Target, copper resistance protein NlpE from Polaribacter (possibly one domain of it): MKSILKILVVVCMFFLSCKSNEAIDVTGIYTGEFPCGDCAGIEQKMTLNADSTFVLERVYKGKGDGNVFKESGKYLVVEGKLVLDIKTSPFKYKIGENFIELLDIDGNIIKSDLNYKLIKQN

Starting binder, a 67-residue minibinder: QKITRAFYRRFYRRFRKAYKRFKDPYMRRKIRAAIRLLRRYARKGKSRRAFVKKLNRQYGHHFAPEN

The target site combines strand residues, including Phe34, Gln44, Arg58 and Tyr60, with loops that include Pro35 to Cys39 and Ile110 to Leu114. All structures and binding changes here are computed, not measured. Each step swaps binder residues in the parent, the best design so far, which stays unless a replacement is named.

Step 1. Binder loop residue Phe63 rests on target Gly37 and Asp38. What is the verdict on p.Phe63His?

Prediction: Detrimental. Histidine only grazes the target, probably because its smaller, more polar ring covers this loop less well.

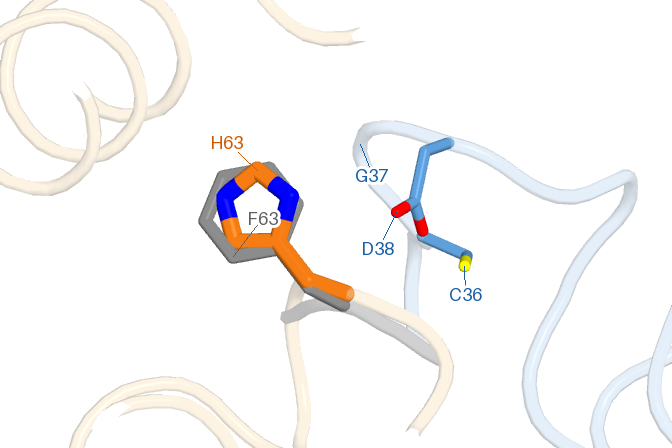
p.Phe63His beside target Cys36, Gly37 and Asp38, with the old side chain gray, the new one orange and the target blue. The close-ups each come from a single predicted structure, whose polar contacts are dashed; the text goes by what most predictions agree on, which may be fewer bonds.

Step 2. Tyr26, in binder helix 2, lies against target Ile110 and Tyr116. Does p.Tyr26Lys bind more strongly or weakly?

Prediction: Much more weakly. Lysine merely brushes target Lys111, and binder Asp24 loses its hydrogen bonds. A flexible, charged chain seems a poor substitute on this hydrophobic patch.

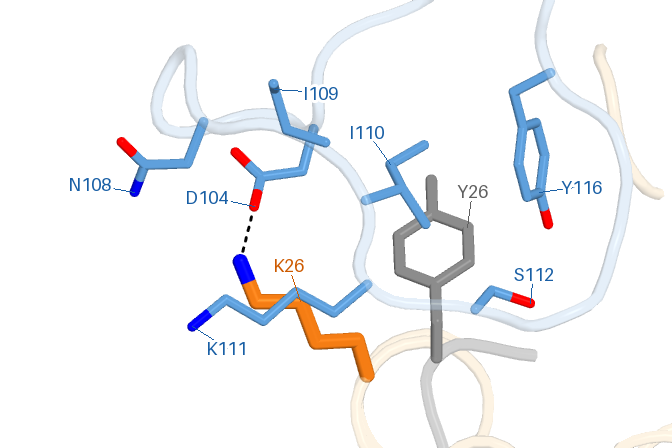
p.Tyr26Lys near target Ile110, Lys111 and Tyr116.

Step 3. Arg57, in binder helix 3, touches target Thr88, while Phe63 covers target Gly37 and Asp38. Is binding tighter, looser or the same with p.Arg57Gln and p.Phe63Asn?

Prediction: Looser. Glutamine still reaches Thr88, but asparagine gives up Gly37. Losing the ring may matter, though the swaps are not tested separately.

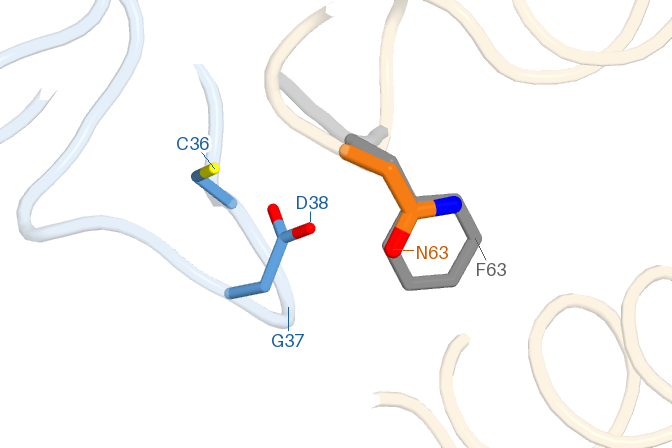
p.Phe63Asn beside target Cys36, Gly37 and Asp38.

Step 4. Binder loop residue His61 nestles against target Phe34, Phe91 and Leu102, hydrogen-bonding to Gln44, Arg58 and Tyr93. Binder Pro65 meets target Tyr60 and Phe69. How do p.His61Ala and p.Pro65Gln fare?

Prediction: Very badly. The binder cannot be placed reliably. Alanine would leave the histidine's pocket largely empty, but either swap could contribute.

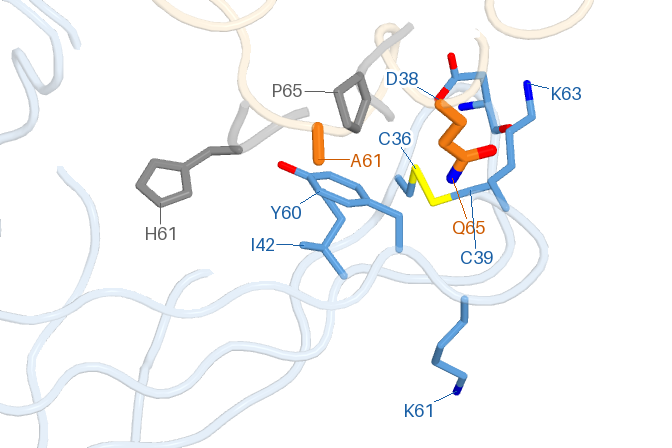
p.His61Ala and p.Pro65Gln laid onto the parent's pose, near target Asp38, Ile42 and Tyr60.

Step 5. Arg14, in binder helix 1, forms a salt bridge with target Asp38 but sits near the like-charged target Lys63. Is p.Arg14Tyr a stronger or weaker binder?

Prediction: Weaker. Tyrosine hydrogen-bonds to both residues, yet this apparently does not repay the lost charge pairing.

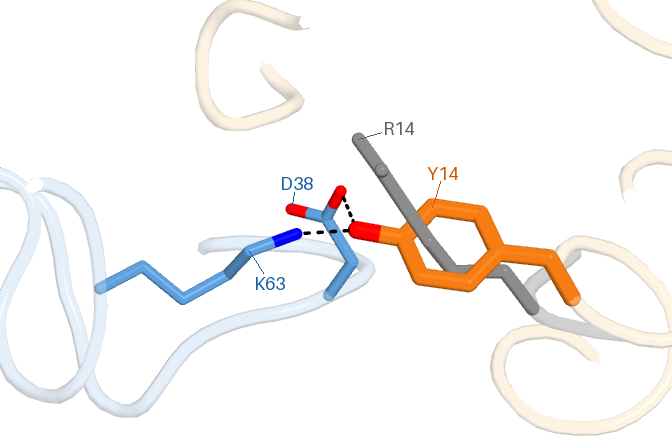
p.Arg14Tyr with target Asp38 and Lys63.

Step 6. Binder loop residue Asp24 touches target Leu114 and hydrogen-bonds to Ser112 and the Asp113 backbone; binder Arg14 pairs with target Asp38. Do p.Arg14Ile and p.Asp24Met tighten or loosen binding?

Prediction: They loosen it greatly, leaving no trustworthy binding arrangement. Neither hydrophobic side chain can reproduce the old polar contacts, although their separate costs are unknown.

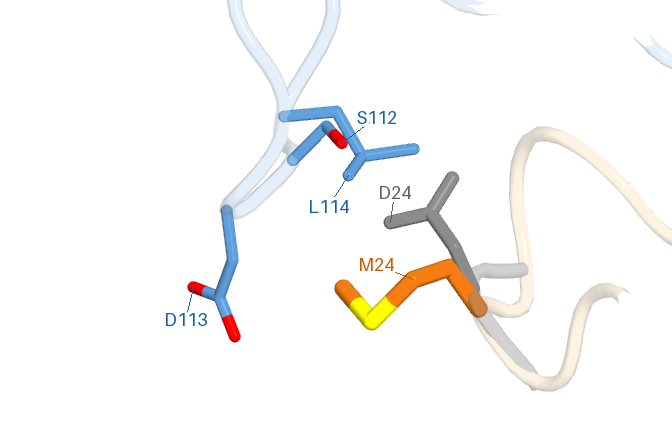
p.Asp24Met beside target Ser112, Asp113 and Leu114.

Step 7. Binder Arg57 leans on target Thr88, and binder His61 fills the pocket by target Phe34 and Gln44. What is the verdict on p.Arg57Thr with p.His61Tyr?

Prediction: Strongly detrimental. The complex has no dependable geometry. Tyrosine may be too long for the pocket, but the threonine could share the blame.

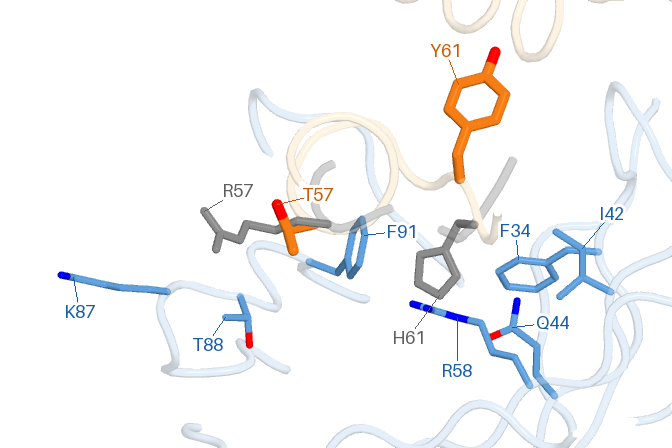
p.His61Tyr and p.Arg57Thr laid onto the parent's pose, near target Phe34, Gln44, Thr88 and Phe91.

Step 8. Binder loop residue His62 makes a backbone-to-backbone hydrogen bond with target Gly37, which binder Phe63 also touches. Is the variant with p.His62Val and p.Phe63His stronger or weaker?

Prediction: Weaker. Valine keeps the backbone bond, while His63 again makes only glancing contact. Step 1 suggests that the Phe63 swap could suffice to explain this.

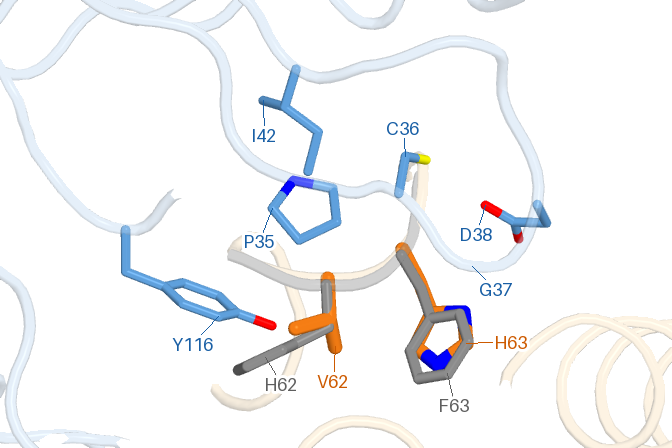
p.His62Val and p.Phe63His near target Pro35, Gly37, Asp38 and Ile42.

Step 9. Binder Tyr26 covers target Ile110 and Tyr116, and binder Arg57 meets target Thr88. Tighter, looser or the same with p.Tyr26Trp and p.Arg57Asn?

Prediction: Looser. Tryptophan retains both partners, but the short asparagine scarcely reaches Thr88, and binder His61 loses target Phe34 and Tyr93. Either swap might have shifted the fit.

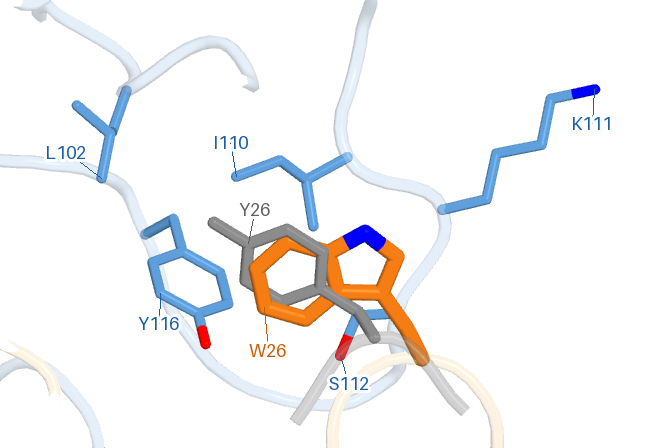
p.Tyr26Trp beside target Ile110 and Tyr116.

Step 10. Binder His61 hydrogen-bonds to target Gln44, Arg58 and Tyr93, while binder Phe63 lies over target Gly37 and Asp38. How do p.His61Leu and p.Phe63Glu fare?

Prediction: Very badly, with no reliable placement on the target. Leucine cannot make those bonds, and glutamate would bring negative charge toward Asp38; both are plausible causes.

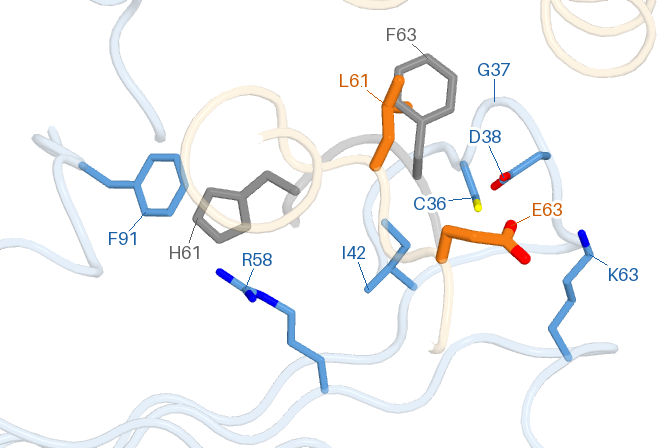
p.His61Leu and p.Phe63Glu laid onto the parent's pose, near target Gly37, Asp38, Arg58 and Phe91.

Step 11. Binder Phe63 still sits on target Gly37 and Asp38. Does p.Phe63Asp make a stronger or weaker binder?

Prediction: Much weaker. The packing disappears, the new carboxylate lies close to Asp38, and binder His61 loses its bonds to target Gln44 and Arg58. Repulsion probably compounds the loss of the ring.

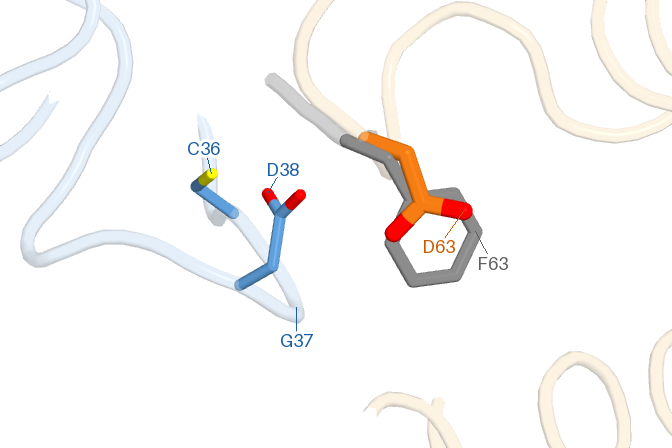
p.Phe63Asp beside target Cys36, Gly37 and Asp38.

Step 12. Arg5, in binder helix 1, has no lasting target contact, and binder His62 bonds to target Gly37 through its backbone. Tighter, looser or the same with p.Arg5Lys and p.His62Glu?

Prediction: Tighter, and this variant becomes the parent. Lys5 also lacks a steady partner, and Glu62 keeps the backbone bond. The contacts do not explain the gain, and neither swap can be credited alone.

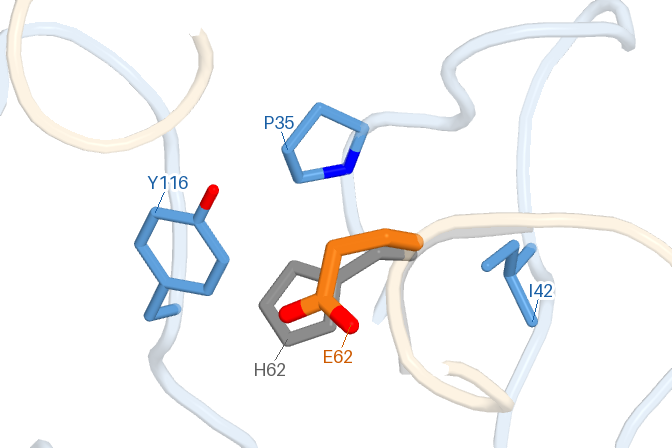
p.His62Glu near target Pro35, Ile42 and Tyr116.

Step 13. Binder loop residue Pro65 rests against target Tyr60 and Phe69. What is the verdict on p.Pro65Ile?

Prediction: Detrimental. Isoleucine touches the same rings, so the contacts give no explanation. Proline's restraint of the backbone may help shape the loop.

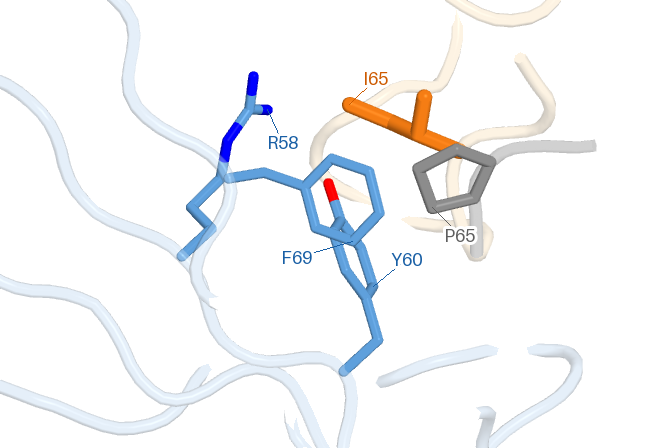
p.Pro65Ile with target Arg58, Tyr60 and Phe69.

Step 14. Gln58, in binder helix 3, has no steady partner on the target. Is p.Gln58Leu stronger or weaker than the parent?

Prediction: Weaker. Leucine just skims target Ser89, and binder Met27 picks up target Leu114. Neither explains the loss, though the leucine may be left exposed to water.

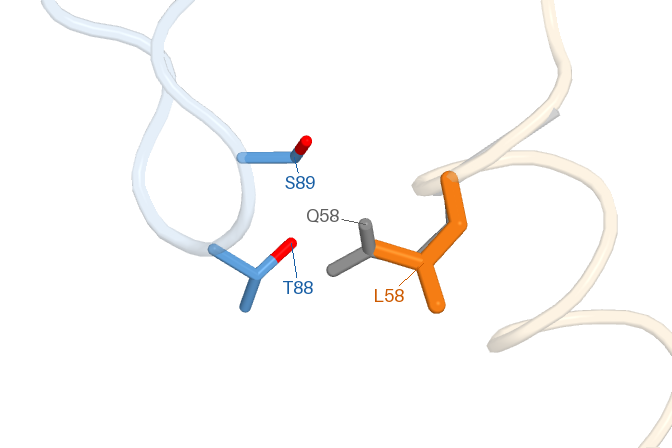
p.Gln58Leu near target Thr88 and Ser89.

Step 15. Met27, in binder helix 2, touches target Pro35 in this parent, and binder Phe63 covers target Gly37 and Asp38. Do p.Met27Tyr and p.Phe63Ala tighten or loosen binding?

Prediction: They loosen it. Tyrosine adds contact with target Leu114 and hydrogen bonds to the Cys36 and Gly37 backbone, but alanine hardly reaches the target. Losing Phe63 may outweigh those additions; the tyrosine's own effect is unknown.

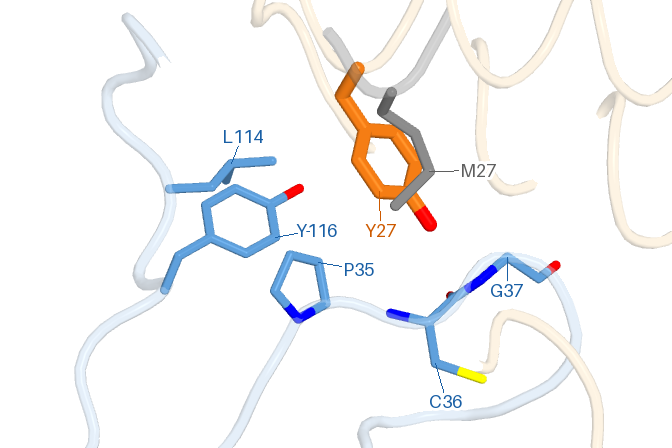
p.Met27Tyr with target Pro35, Cys36, Gly37 and Leu114.

Step 16. Binder Met27 meets target Pro35, and binder Glu62 has the backbone bond to target Gly37. What is the verdict on p.Met27Leu with p.Glu62Met?

Prediction: Detrimental. Leucine trades Pro35 for target Leu114, while methionine preserves the backbone bond. The altered packing, the lost negative charge or both could be responsible.

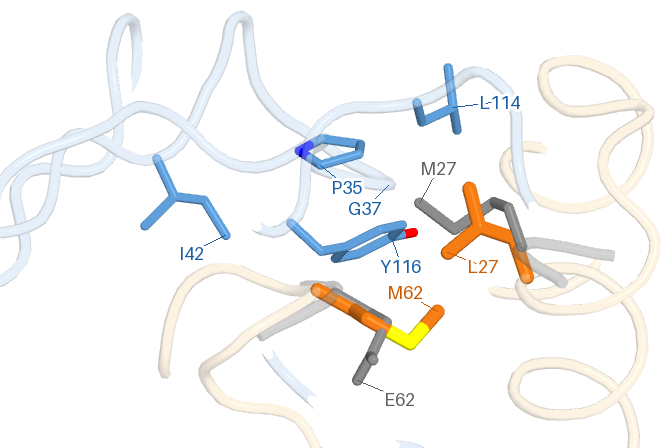
p.Glu62Met and p.Met27Leu near target Pro35, Gly37 and Leu114.

Step 17. Arg21, in binder helix 1, only lightly touches target Cys36 to Cys39 in this parent, although it hydrogen-bonds to that backbone in the starting design. Is p.Arg21Leu stronger or weaker?

Prediction: Much weaker. Leucine makes no lasting contact, and binder Phe22 loses target Pro35. Arginine's reach and hydrogen-bond donors probably matter more than its light contact suggests.

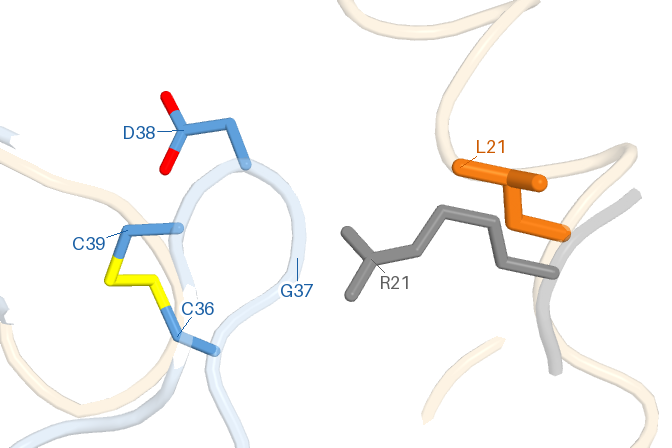
p.Arg21Leu beside target Cys36, Gly37, Asp38 and Cys39.

Step 18. Binder loop residue Gly60 makes backbone hydrogen bonds to target Arg58 and Tyr60. Tighter, looser or the same with p.Gly60Pro?

Prediction: Tighter, and this variant becomes the parent. Proline keeps the Tyr60 bond and presses against target Arg58 and Phe91, though both it and binder His61 go without their bonds to Arg58. Added packing and a stiffer loop likely outweigh that cost.

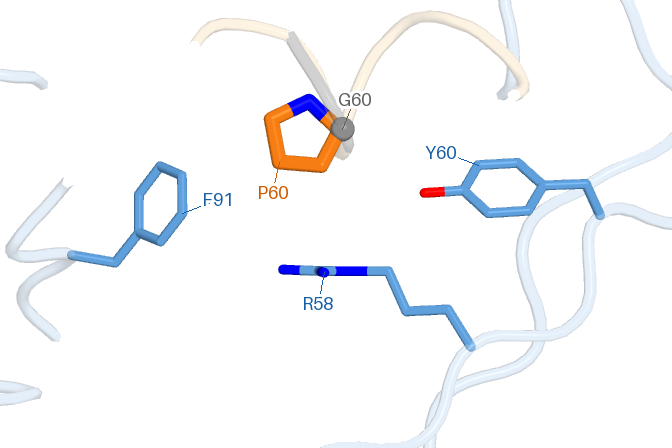
p.Gly60Pro with target Arg58, Tyr60 and Phe91.

The best design carries p.Arg5Lys, p.Gly60Pro and p.His62Glu. Its modelled interface is confident, and it is predicted to bind far better than the start.

Final binder: QKITKAFYRRFYRRFRKAYKRFKDPYMRRKIRAAIRLLRRYARKGKSRRAFVKKLNRQYPHEFAPEN

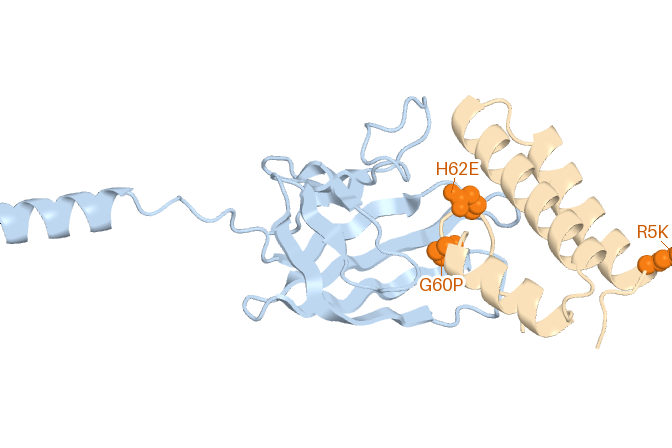
The final complex, with the target pale blue, the binder pale orange and the side chains changed from the start as orange spheres.

The predictions favor a binder whose loop at positions 60 to 65 fits closely against the target. That means proline at 60 against target Arg58 and Phe91, phenylalanine at 63 over target Gly37 and Asp38, and proline at 65 against target Tyr60 and Phe69. They also favor histidine at 61, combining ring packing with hydrogen bonding, and glutamate at 62, though these positions are changed only in paired swaps.

From the binder's helices, they favor Arg14 pairing with target Asp38, Arg21 reaching the target loop's backbone, and an aromatic residue at 26 on target Ile110 and Tyr116. Binder Phe22, Asp24 and Met27 also hold the modelled interface, without being tested alone. The predictions argue against an acid or a smaller side chain at 63, lysine at 26, leucine at 21 or 58, and trading the salt bridge at 14 for neutral hydrogen bonds.